Residue replacements in a minibinder directed at an Impact N-terminal domain

The binder covered a surface of the Impact N-terminal domain-containing protein from the Terrabacteria group that was formed by a lysine-rich helix, the glycine-rich beginning of a second helix, and the loops around them. All structures and binding outcomes described here were computed, and none was measured.

Target sequence: MYIIDKNAENEIIIKKSRFITKLYYIENTNKVNDIINELKKEYKKCTHICYSYIIGPNAKAVDDGEPSGTAGKPILNVLQKKDMTNVLCVVIRYFGGIKLGAGGLVRAYTKSASEVIKLVNLIEK

Starting binder sequence: MSERERRFRRSPFYAVSNLLTAVLQRYRAAGPRGDRPYYEREIERLERLFERLAPEADRIREAQ

Structure prediction before any mutation:
């Protein structure tokens, strides 16, 4: 299992929607709500703040108004495929006026998570 | 829950998405000493199936 060596962020644009991704090292779940609340203040008027985390055996996926299973689960799948832990990945979306569809959303959230992880090193825990 | 959301949750796309998550959980639990080639093959198969099913799911459940 792997941890990230630093926090990171990235932005991608798909069909005019902005997907801003933030990757956090977390020791436990206590900080998660605080992080999400701070992002809500920072990214006013965003359409969705979706996220997933893994801490040891515990995992969570949140779609925040996207269709069920189209956002948080794609993010979580990326974290699991890379065998990561102690990590929170948040994807903030600004809808750009062009619908992506359920398949498009899954691909967009998957790419958002995979691209931000390229910006860090994975360290064996 | 809307009728469109109900249809989406019954779709093969949604089922494959759930299977992919379950296989990924087993892959992670098996660890580096587990049968990684087996799980990697299953993950790849489900990912291909997922992509094949996406157009129907898009028609059932349009998203913003």
């Amino acid at each position: 299992m792997y941890i990230i060596d630093k926090n990171a962020e990235n932005e991608i644009i798909i069909k005019k929607s902005r997907f801003i991704t933030k990757l956090y090292y977390i020791e436990n779940t206590n900080k998660v709500n605080d992080i999400i609340n701070e992002l809500k203040k920072e990214y006013k008027k965003c359409t969705h703040i979706c996220y997933s985390y893994i801490i040891g055996p515990n995992a969570k996926a949140v779609d925040d108004g996207e269709p069920s299973g189209t956002a948080g689960k794609p993010i979580l799948n990326v974290l699991q495929k890379k065998d990561m832990t102690n990590v929170l990945c948040v994807v903030i979306r600004y809808f750009g006026g062009i619908k992506l569809g359920a398949g498009g959303l899954v691909r967009a959230y998957t790419k958002s998570a995979s691209e931000v992880i390229k910006l860090v090193n994975l360290i064996e825990k | 829950m809307s009728e469109r959301e109900r249809r989406f949750r019954r779709s093969p796309f949604y089922a494959v998405s759930n299977l992919l998550t379950a296989v990924l959980q087993r892959y992670r639990a098996a660890g580096p000493r587990g049968d990684r080639p087996y799980y990697e093959r299953e993950i790849e198969r489900l990912e291909r199936l997922f992509e094949r099913l996406a157009p129907e799911a898009d028609r059932i459940r349009e998203a913003q």

The binder had 64 residues, arranged as three helices and a C-terminal tail. Helix 1 lay near target T70, helix 2 ran along target K73, N77, Q80 and K81, and helix 3 extended to the target segment from G101 to R107. The tail continued toward target P67 and F95. Each variant was made from, and compared with, the best design so far, called the template.

1. D58F, in binder helix 3, was predicted to diminish binding greatly. The aspartate had rested against target G101 and hydrogen-bonded to the backbone of A102 and G103, at the beginning of a helix. Exposed amide groups at such sites suit a carboxylate, whereas a phenyl ring cannot satisfy them. The variant could not be placed reliably on the target.

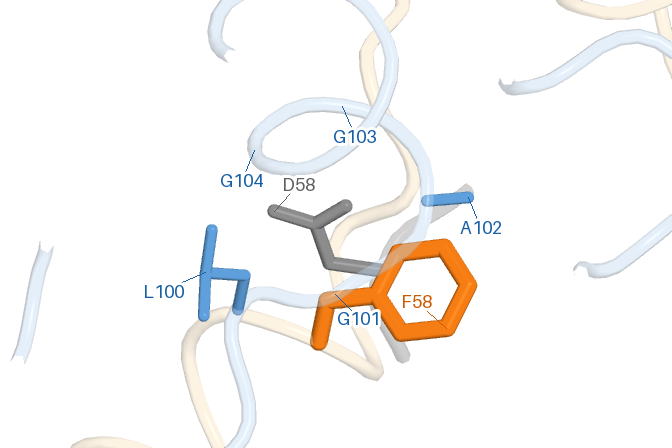
D58F laid onto the template's pose beside target L100 to G104, with the old side chain in gray, the new one in orange and target residues in blue. The close-ups each come from a single predicted structure, whose polar contacts are dashed; only those that persist from model to model count as bonds in the text.

2. R28G+E62Q, in helix 2 and the tail, came out far behind in the prediction, with no dependable binding position. Binder R28 had contacted target I54 and Q80, hydrogen-bonded to the backbone of G56 and M84, and formed a salt bridge with D83. Binder E62 had only grazed target K99. Losing the arginine for a helix-destabilizing glycine was a plausible cause, but the replacements were not separated.

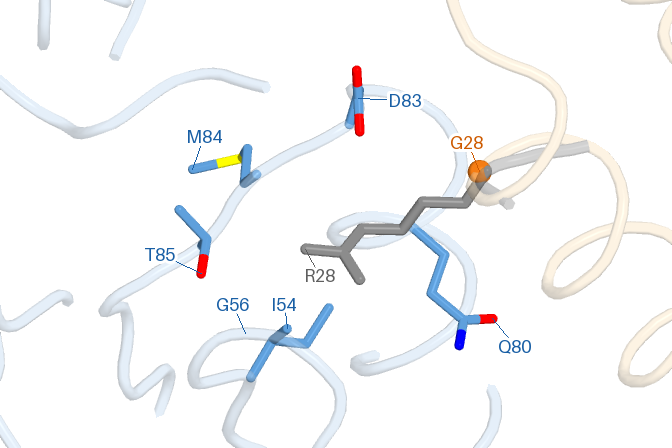
R28G laid onto the template's pose, with target I54, G56, Q80, D83 and M84.

3. With D58K, computed binding went down sharply and the arrangement of the complex became uncertain. Lysine cannot accept the hydrogen bonds that aspartate had received from the backbone of target A102 and G103, and its positive charge probably suited the positive end of the helix dipole poorly.

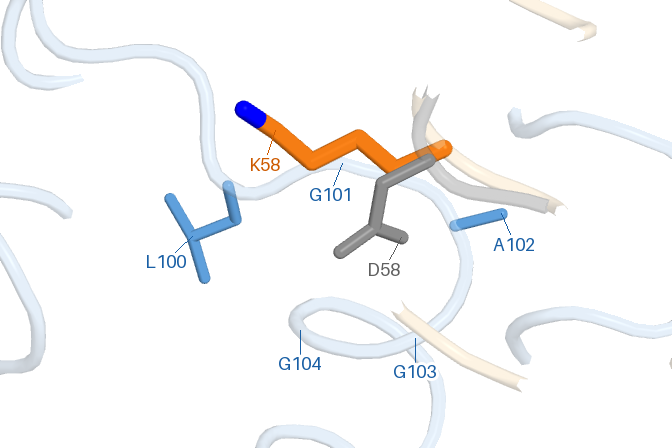
D58K superimposed on the template's pose near target L100 to G104.

4. Y27R, in helix 2, was predicted to boost binding greatly. The tyrosine had simply leaned against target K81. Arginine kept that contact, hydrogen-bonded to the backbone of Q80 and K81, and formed a salt bridge with D83. Neighboring binder R28 gave up target I54, Q80 and D83 and met M1 instead. A long, cationic donor appeared well matched to the carbonyls and the acidic residue at the end of this target helix. This variant became the template.

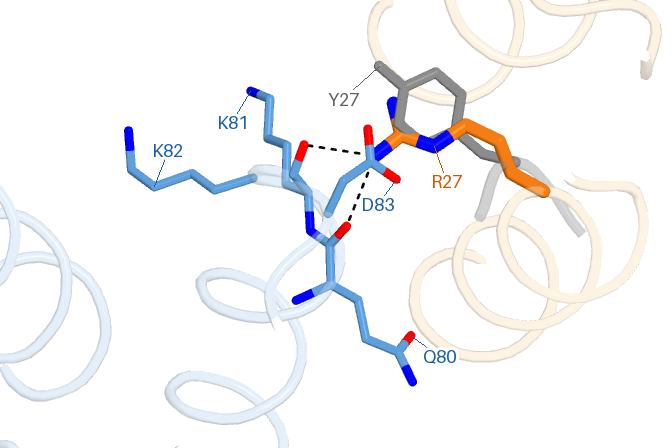
Y27R with target Q80, K81, K82 and D83.

5. The predicted effect of R28A was negative. Alanine made no lasting contact with the target, whereas arginine had reached from helix 2 to target M1 and the backbone of G56 and M84. Binder R28 therefore seemed to contribute even after R27 had taken over the salt bridge.

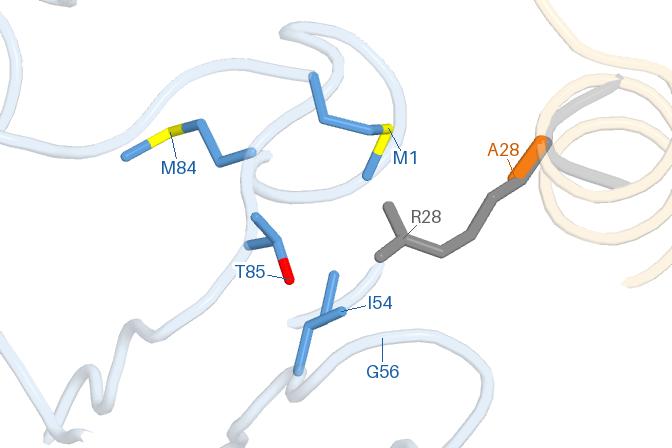
R28A with target M1, I54, G56, M84 and T85.

6. Y14F, also in helix 2, came out behind in the prediction. The ring still lay against target S68, but removing the hydroxyl removed the hydrogen bond to that residue. Since the side chains differ only in this group, the result suggested that the bond was useful.

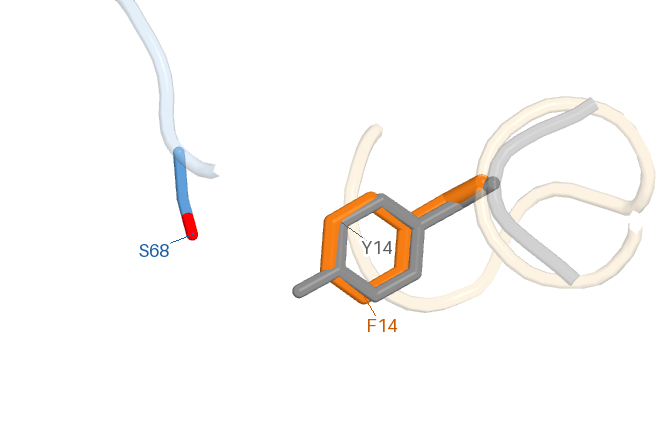
Y14F beside target S68.

7. Computed binding went down steeply with F8S, in helix 1. Phenylalanine had covered target T70 and A102, and the small, polar serine held neither. Binder Y14 and I60 picked up those contacts, but the hydrogen bonds from Y14 to target S68 and between D58 and target A102 disappeared, and binder E62 approached the like-charged target E66. The ring probably both buried surface and kept its neighbors in position.

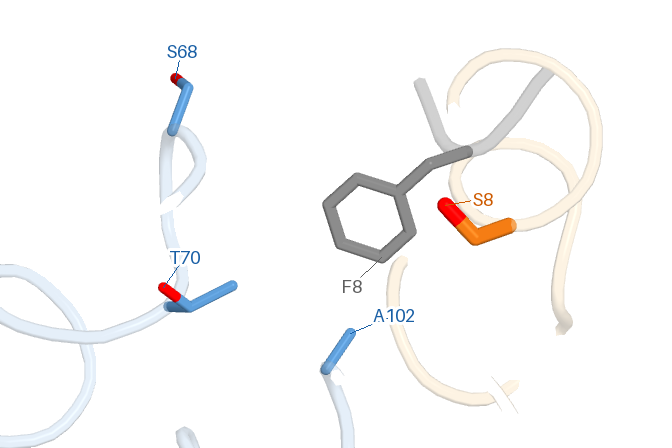
F8S with target S68, T70 and A102.

8. E47N+D58Y, both in helix 3, had a strongly negative predicted effect and gave no reliable complex. The replacements removed the carboxylates that had paired binder E47 with target K81 and tied D58 to the backbone of target A102, G103 and, in this template, G104. Earlier results suggested that losing D58 could suffice, leaving the cost of E47N unknown.

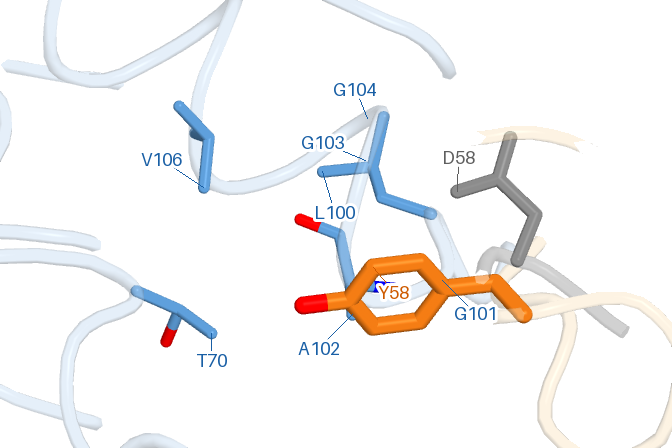
D58Y laid onto the template's pose, with target T70, L100 to G104 and V106.

9. A54T+D58F, in the same helix, was predicted to diminish binding severely. Binder A54 had made only glancing contact with target G103 and R107, and the variant was too uncertainly placed to show what threonine did there. D58F had already been very costly alone, so little could be concluded about A54T.

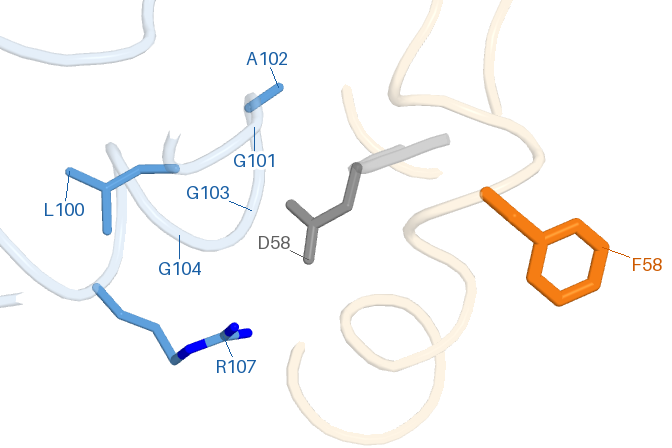
D58F superimposed on the template's pose, with target L100 to G104 and R107.

10. R27E came out far behind in the prediction. Glutamate cannot donate the hydrogen bonds that arginine had made to the backbone of target Q80 and K81, and it would bring a negative charge toward D83. Repulsion was a reasonable inference, although no trustworthy binding geometry emerged to confirm it.

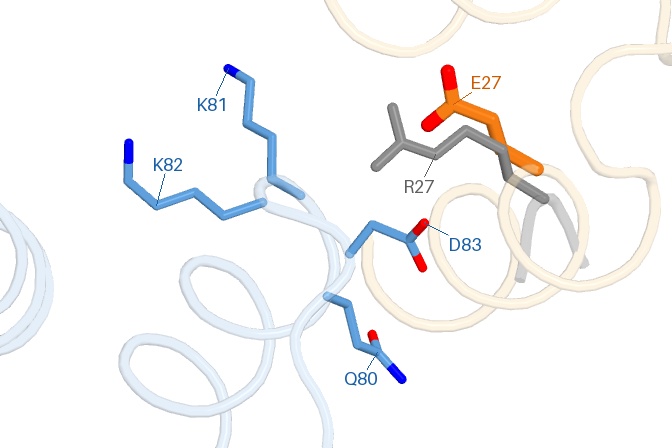
R27E with target Q80 to D83.

11. For D58E, the predicted effect was strongly negative. Glutamate formed a salt bridge with target R107 but abandoned the backbone of A102, G103 and G104. Elsewhere, binder R27 lost its pairing with target D83, and R28 exchanged target M1 for T85. Charge alone was evidently insufficient, as the extra methylene seemed to carry the carboxylate out of its site.

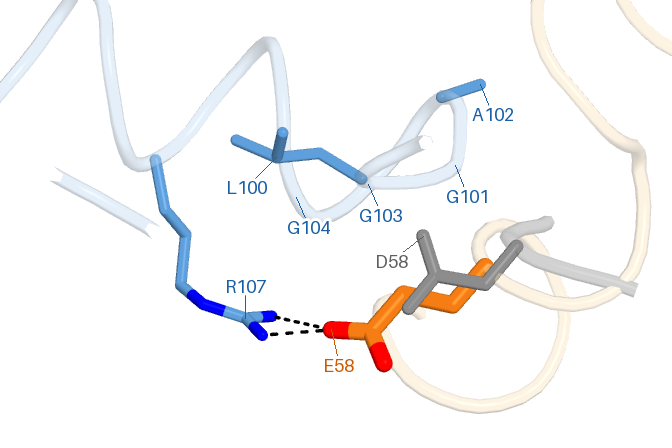
D58E with target L100 to G104 and R107.

12. With E62A, in the tail, computed binding went down by a wide margin. Glutamate had only brushed target K99 and G101, and alanine still brushed K99. Binder Y14 lost its hydrogen bond to target S68, while binder R9, A63 and Q64 gained contacts with target S68, P67 and R93, respectively. These mixed changes did not explain so large a loss.

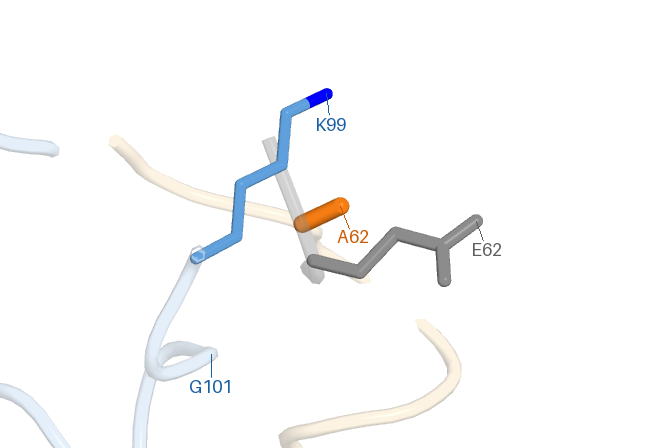
E62A near target K99 and G101.

13. D58L was predicted to diminish binding greatly, and the binder found no well-defined position. Leucine branches much as aspartate does but offers no acceptor to the backbone of target A102 to G104. Together with D58E, this suggested that the site required both the polarity and the short reach of aspartate.

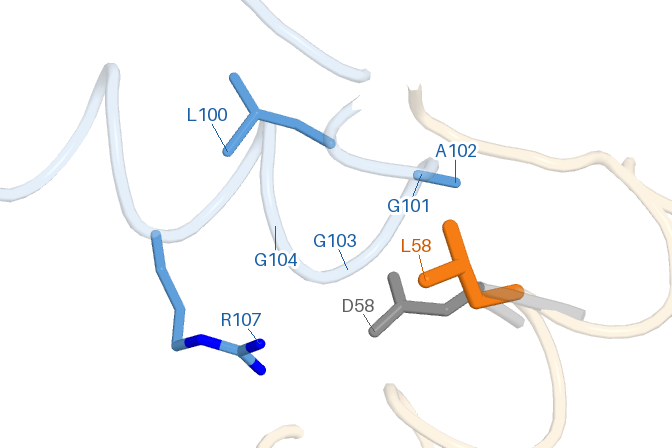
D58L laid onto the template's pose, with target L100 to G104 and R107.

14. Q64Y, at the binder's C-terminus, came out far behind in the prediction. Glutamine had made marginal contact with target H48, G65, F95 and K99, and tyrosine was similarly loose against R93, F95 and K99. The hydrogen bond between binder Y14 and target S68 was again lost, but the local contacts offered no clear explanation.

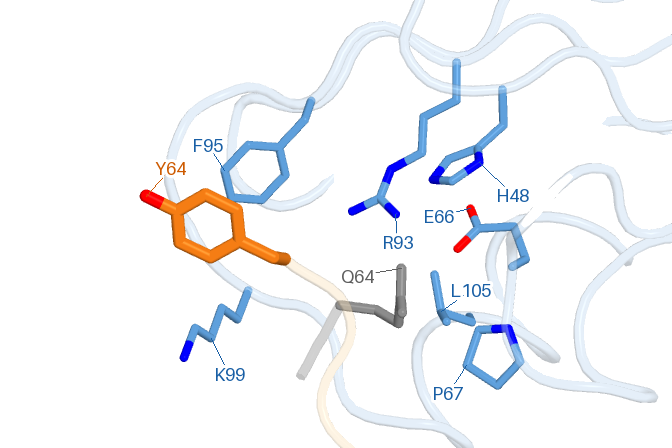
Q64Y among target residues including H48, R93, F95 and K99.

15. E5Q, in helix 1, had a large negative predicted effect. Glutamate had only skirted target P67 and S68, whereas glutamine settled against P67 and hydrogen-bonded to the S68 backbone. However, binder Y14 lost its bond to target S68, R27 its salt bridge with target D83, and D58 its contact with target G101. The local gain may have come at the expense of the wider fit.

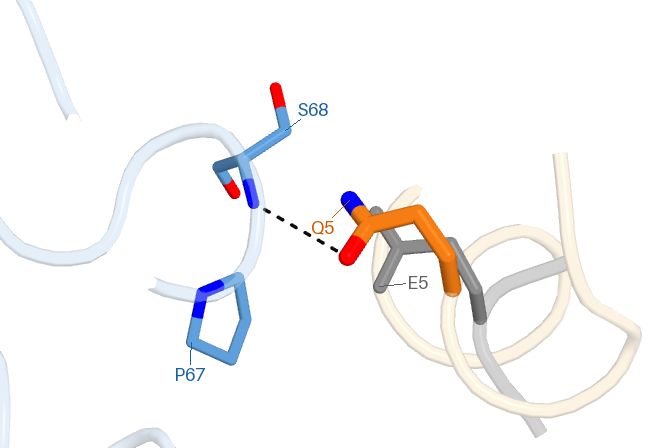
E5Q with target P67 and S68.

16. Computed binding went up with S17L+R61Y, in helix 2 and the tail. Serine had lacked a stable partner, while leucine reached the nonpolar side chain of target V106. Tyrosine preserved the arginine's contacts with target P67 and A102, including a main-chain hydrogen bond to A102. Binder R28 also gained a hydrogen bond to target T85, and F50 a contact with target R107. Added hydrophobic burial was a plausible reason, although neither replacement was tested alone. Both were carried into the template.

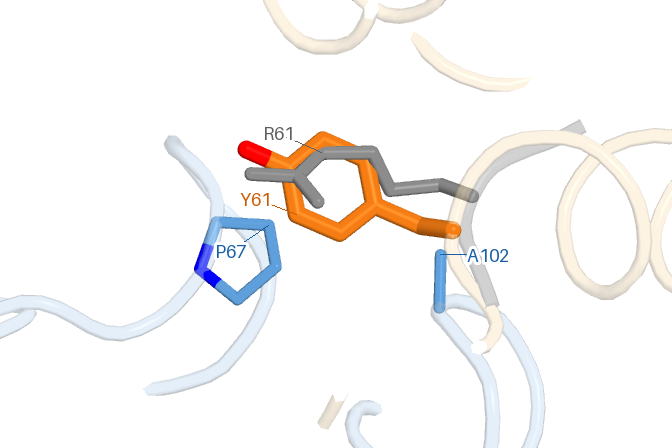
R61Y with target P67 and A102.

17. R9G, in helix 1, was predicted to diminish binding sharply. Arginine had made only faint contact with target S68, yet with glycine in its place, binder E5 and Y14 both lost their hold on that serine. The flexibility of glycine may have loosened the helix and displaced these neighbors.

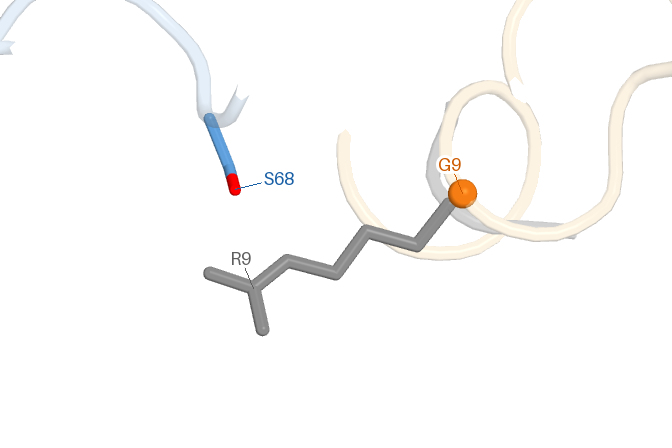
R9G beside target S68.

18. F50L, in helix 3, came out ahead in the prediction. Phenylalanine had lain against target V106 and R107, whereas leucine made no persistent target contact. Binder F13 and Y14 also lost their packing against target A102 and S68, respectively. The contacts did not account for the gain, though a smaller residue might have fitted more easily with binder L17. This variant became the template.

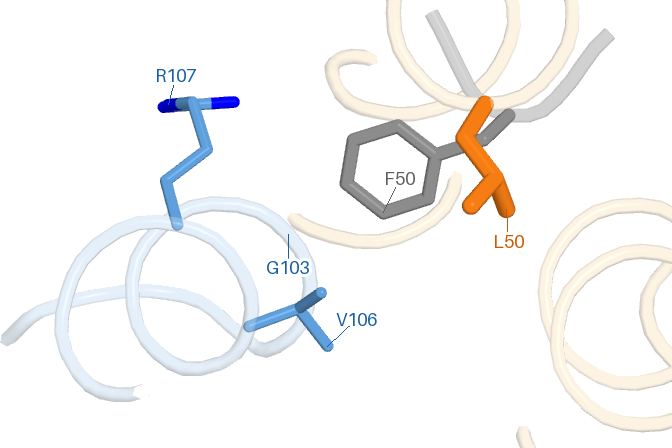
F50L with target G103, V106 and R107.

19. The predicted effect of R9Y+R36Y, in helices 1 and 3, was negative. Binder Y9 sat against target S68 and hydrogen-bonded to its backbone, while E5 lost its own bond there. Binder Y36 did not engage the target, and the salt bridges from R36 and R27 to target D83 both vanished. New contacts from binder L17, R28 and D58 to target K73, D83 and R107, respectively, apparently did not compensate. The loss could not be assigned to either replacement alone.

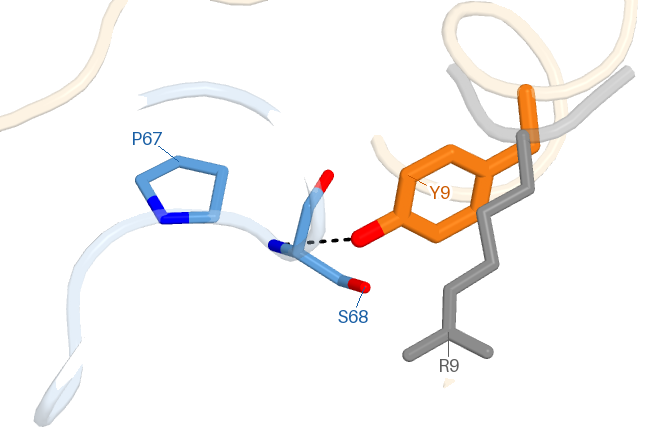
R9Y with target P67 and S68.

The best design overall carried S17L+Y27R+F50L+R61Y. It came out far ahead of the starting design in the prediction, and its interface was modelled with confidence.

Final binder sequence: MSERERRFRRSPFYAVLNLLTAVLQRRRAAGPRGDRPYYEREIERLERLLERLAPEADRIYEAQ

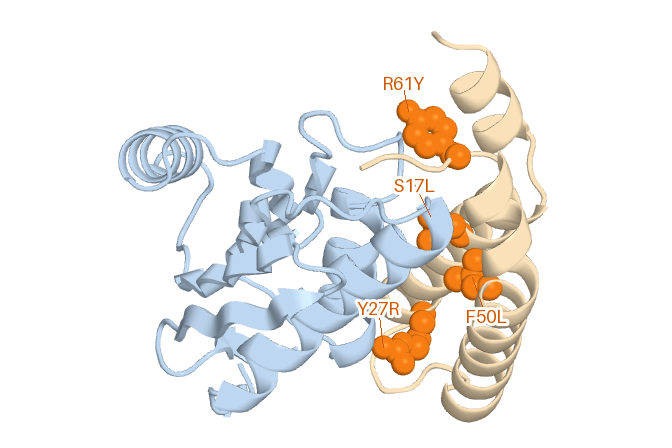
The final complex, with the target in pale blue, the binder in pale orange and side chains that differ from the start as orange spheres.

The predictions favored a binder that complemented exposed backbone at the ends of the target's helices. Binder position 58 needed aspartate to accept hydrogen bonds from target A102 to G104, and variants with a longer acid, a base or a hydrophobic residue there all fared far worse. Position 27 favored arginine over tyrosine or glutamate, facing target D83 and the backbone of Q80 and K81. Another arginine at position 28 extended this polar patch to the backbone of target G56 and M84.

Across the rest of the interface, the predictions favored phenylalanine at binder position 8 against target T70 and A102, and tyrosine at 14 with its hydroxyl bonded to target S68. Leucine at 17 and tyrosine at 61 were favored as a pair, beside target V106 and P67, and leucine was preferred to phenylalanine at 50. The changes to avoid were shortening F8 or R28, introducing glycine at the helical positions tested, and assuming that lightly engaged residues such as E5, R9, E62 and Q64 were free to vary. A new local contact did not ensure better predicted binding, particularly when established bonds to target S68, D83 or the A102 to G104 backbone were lost with it.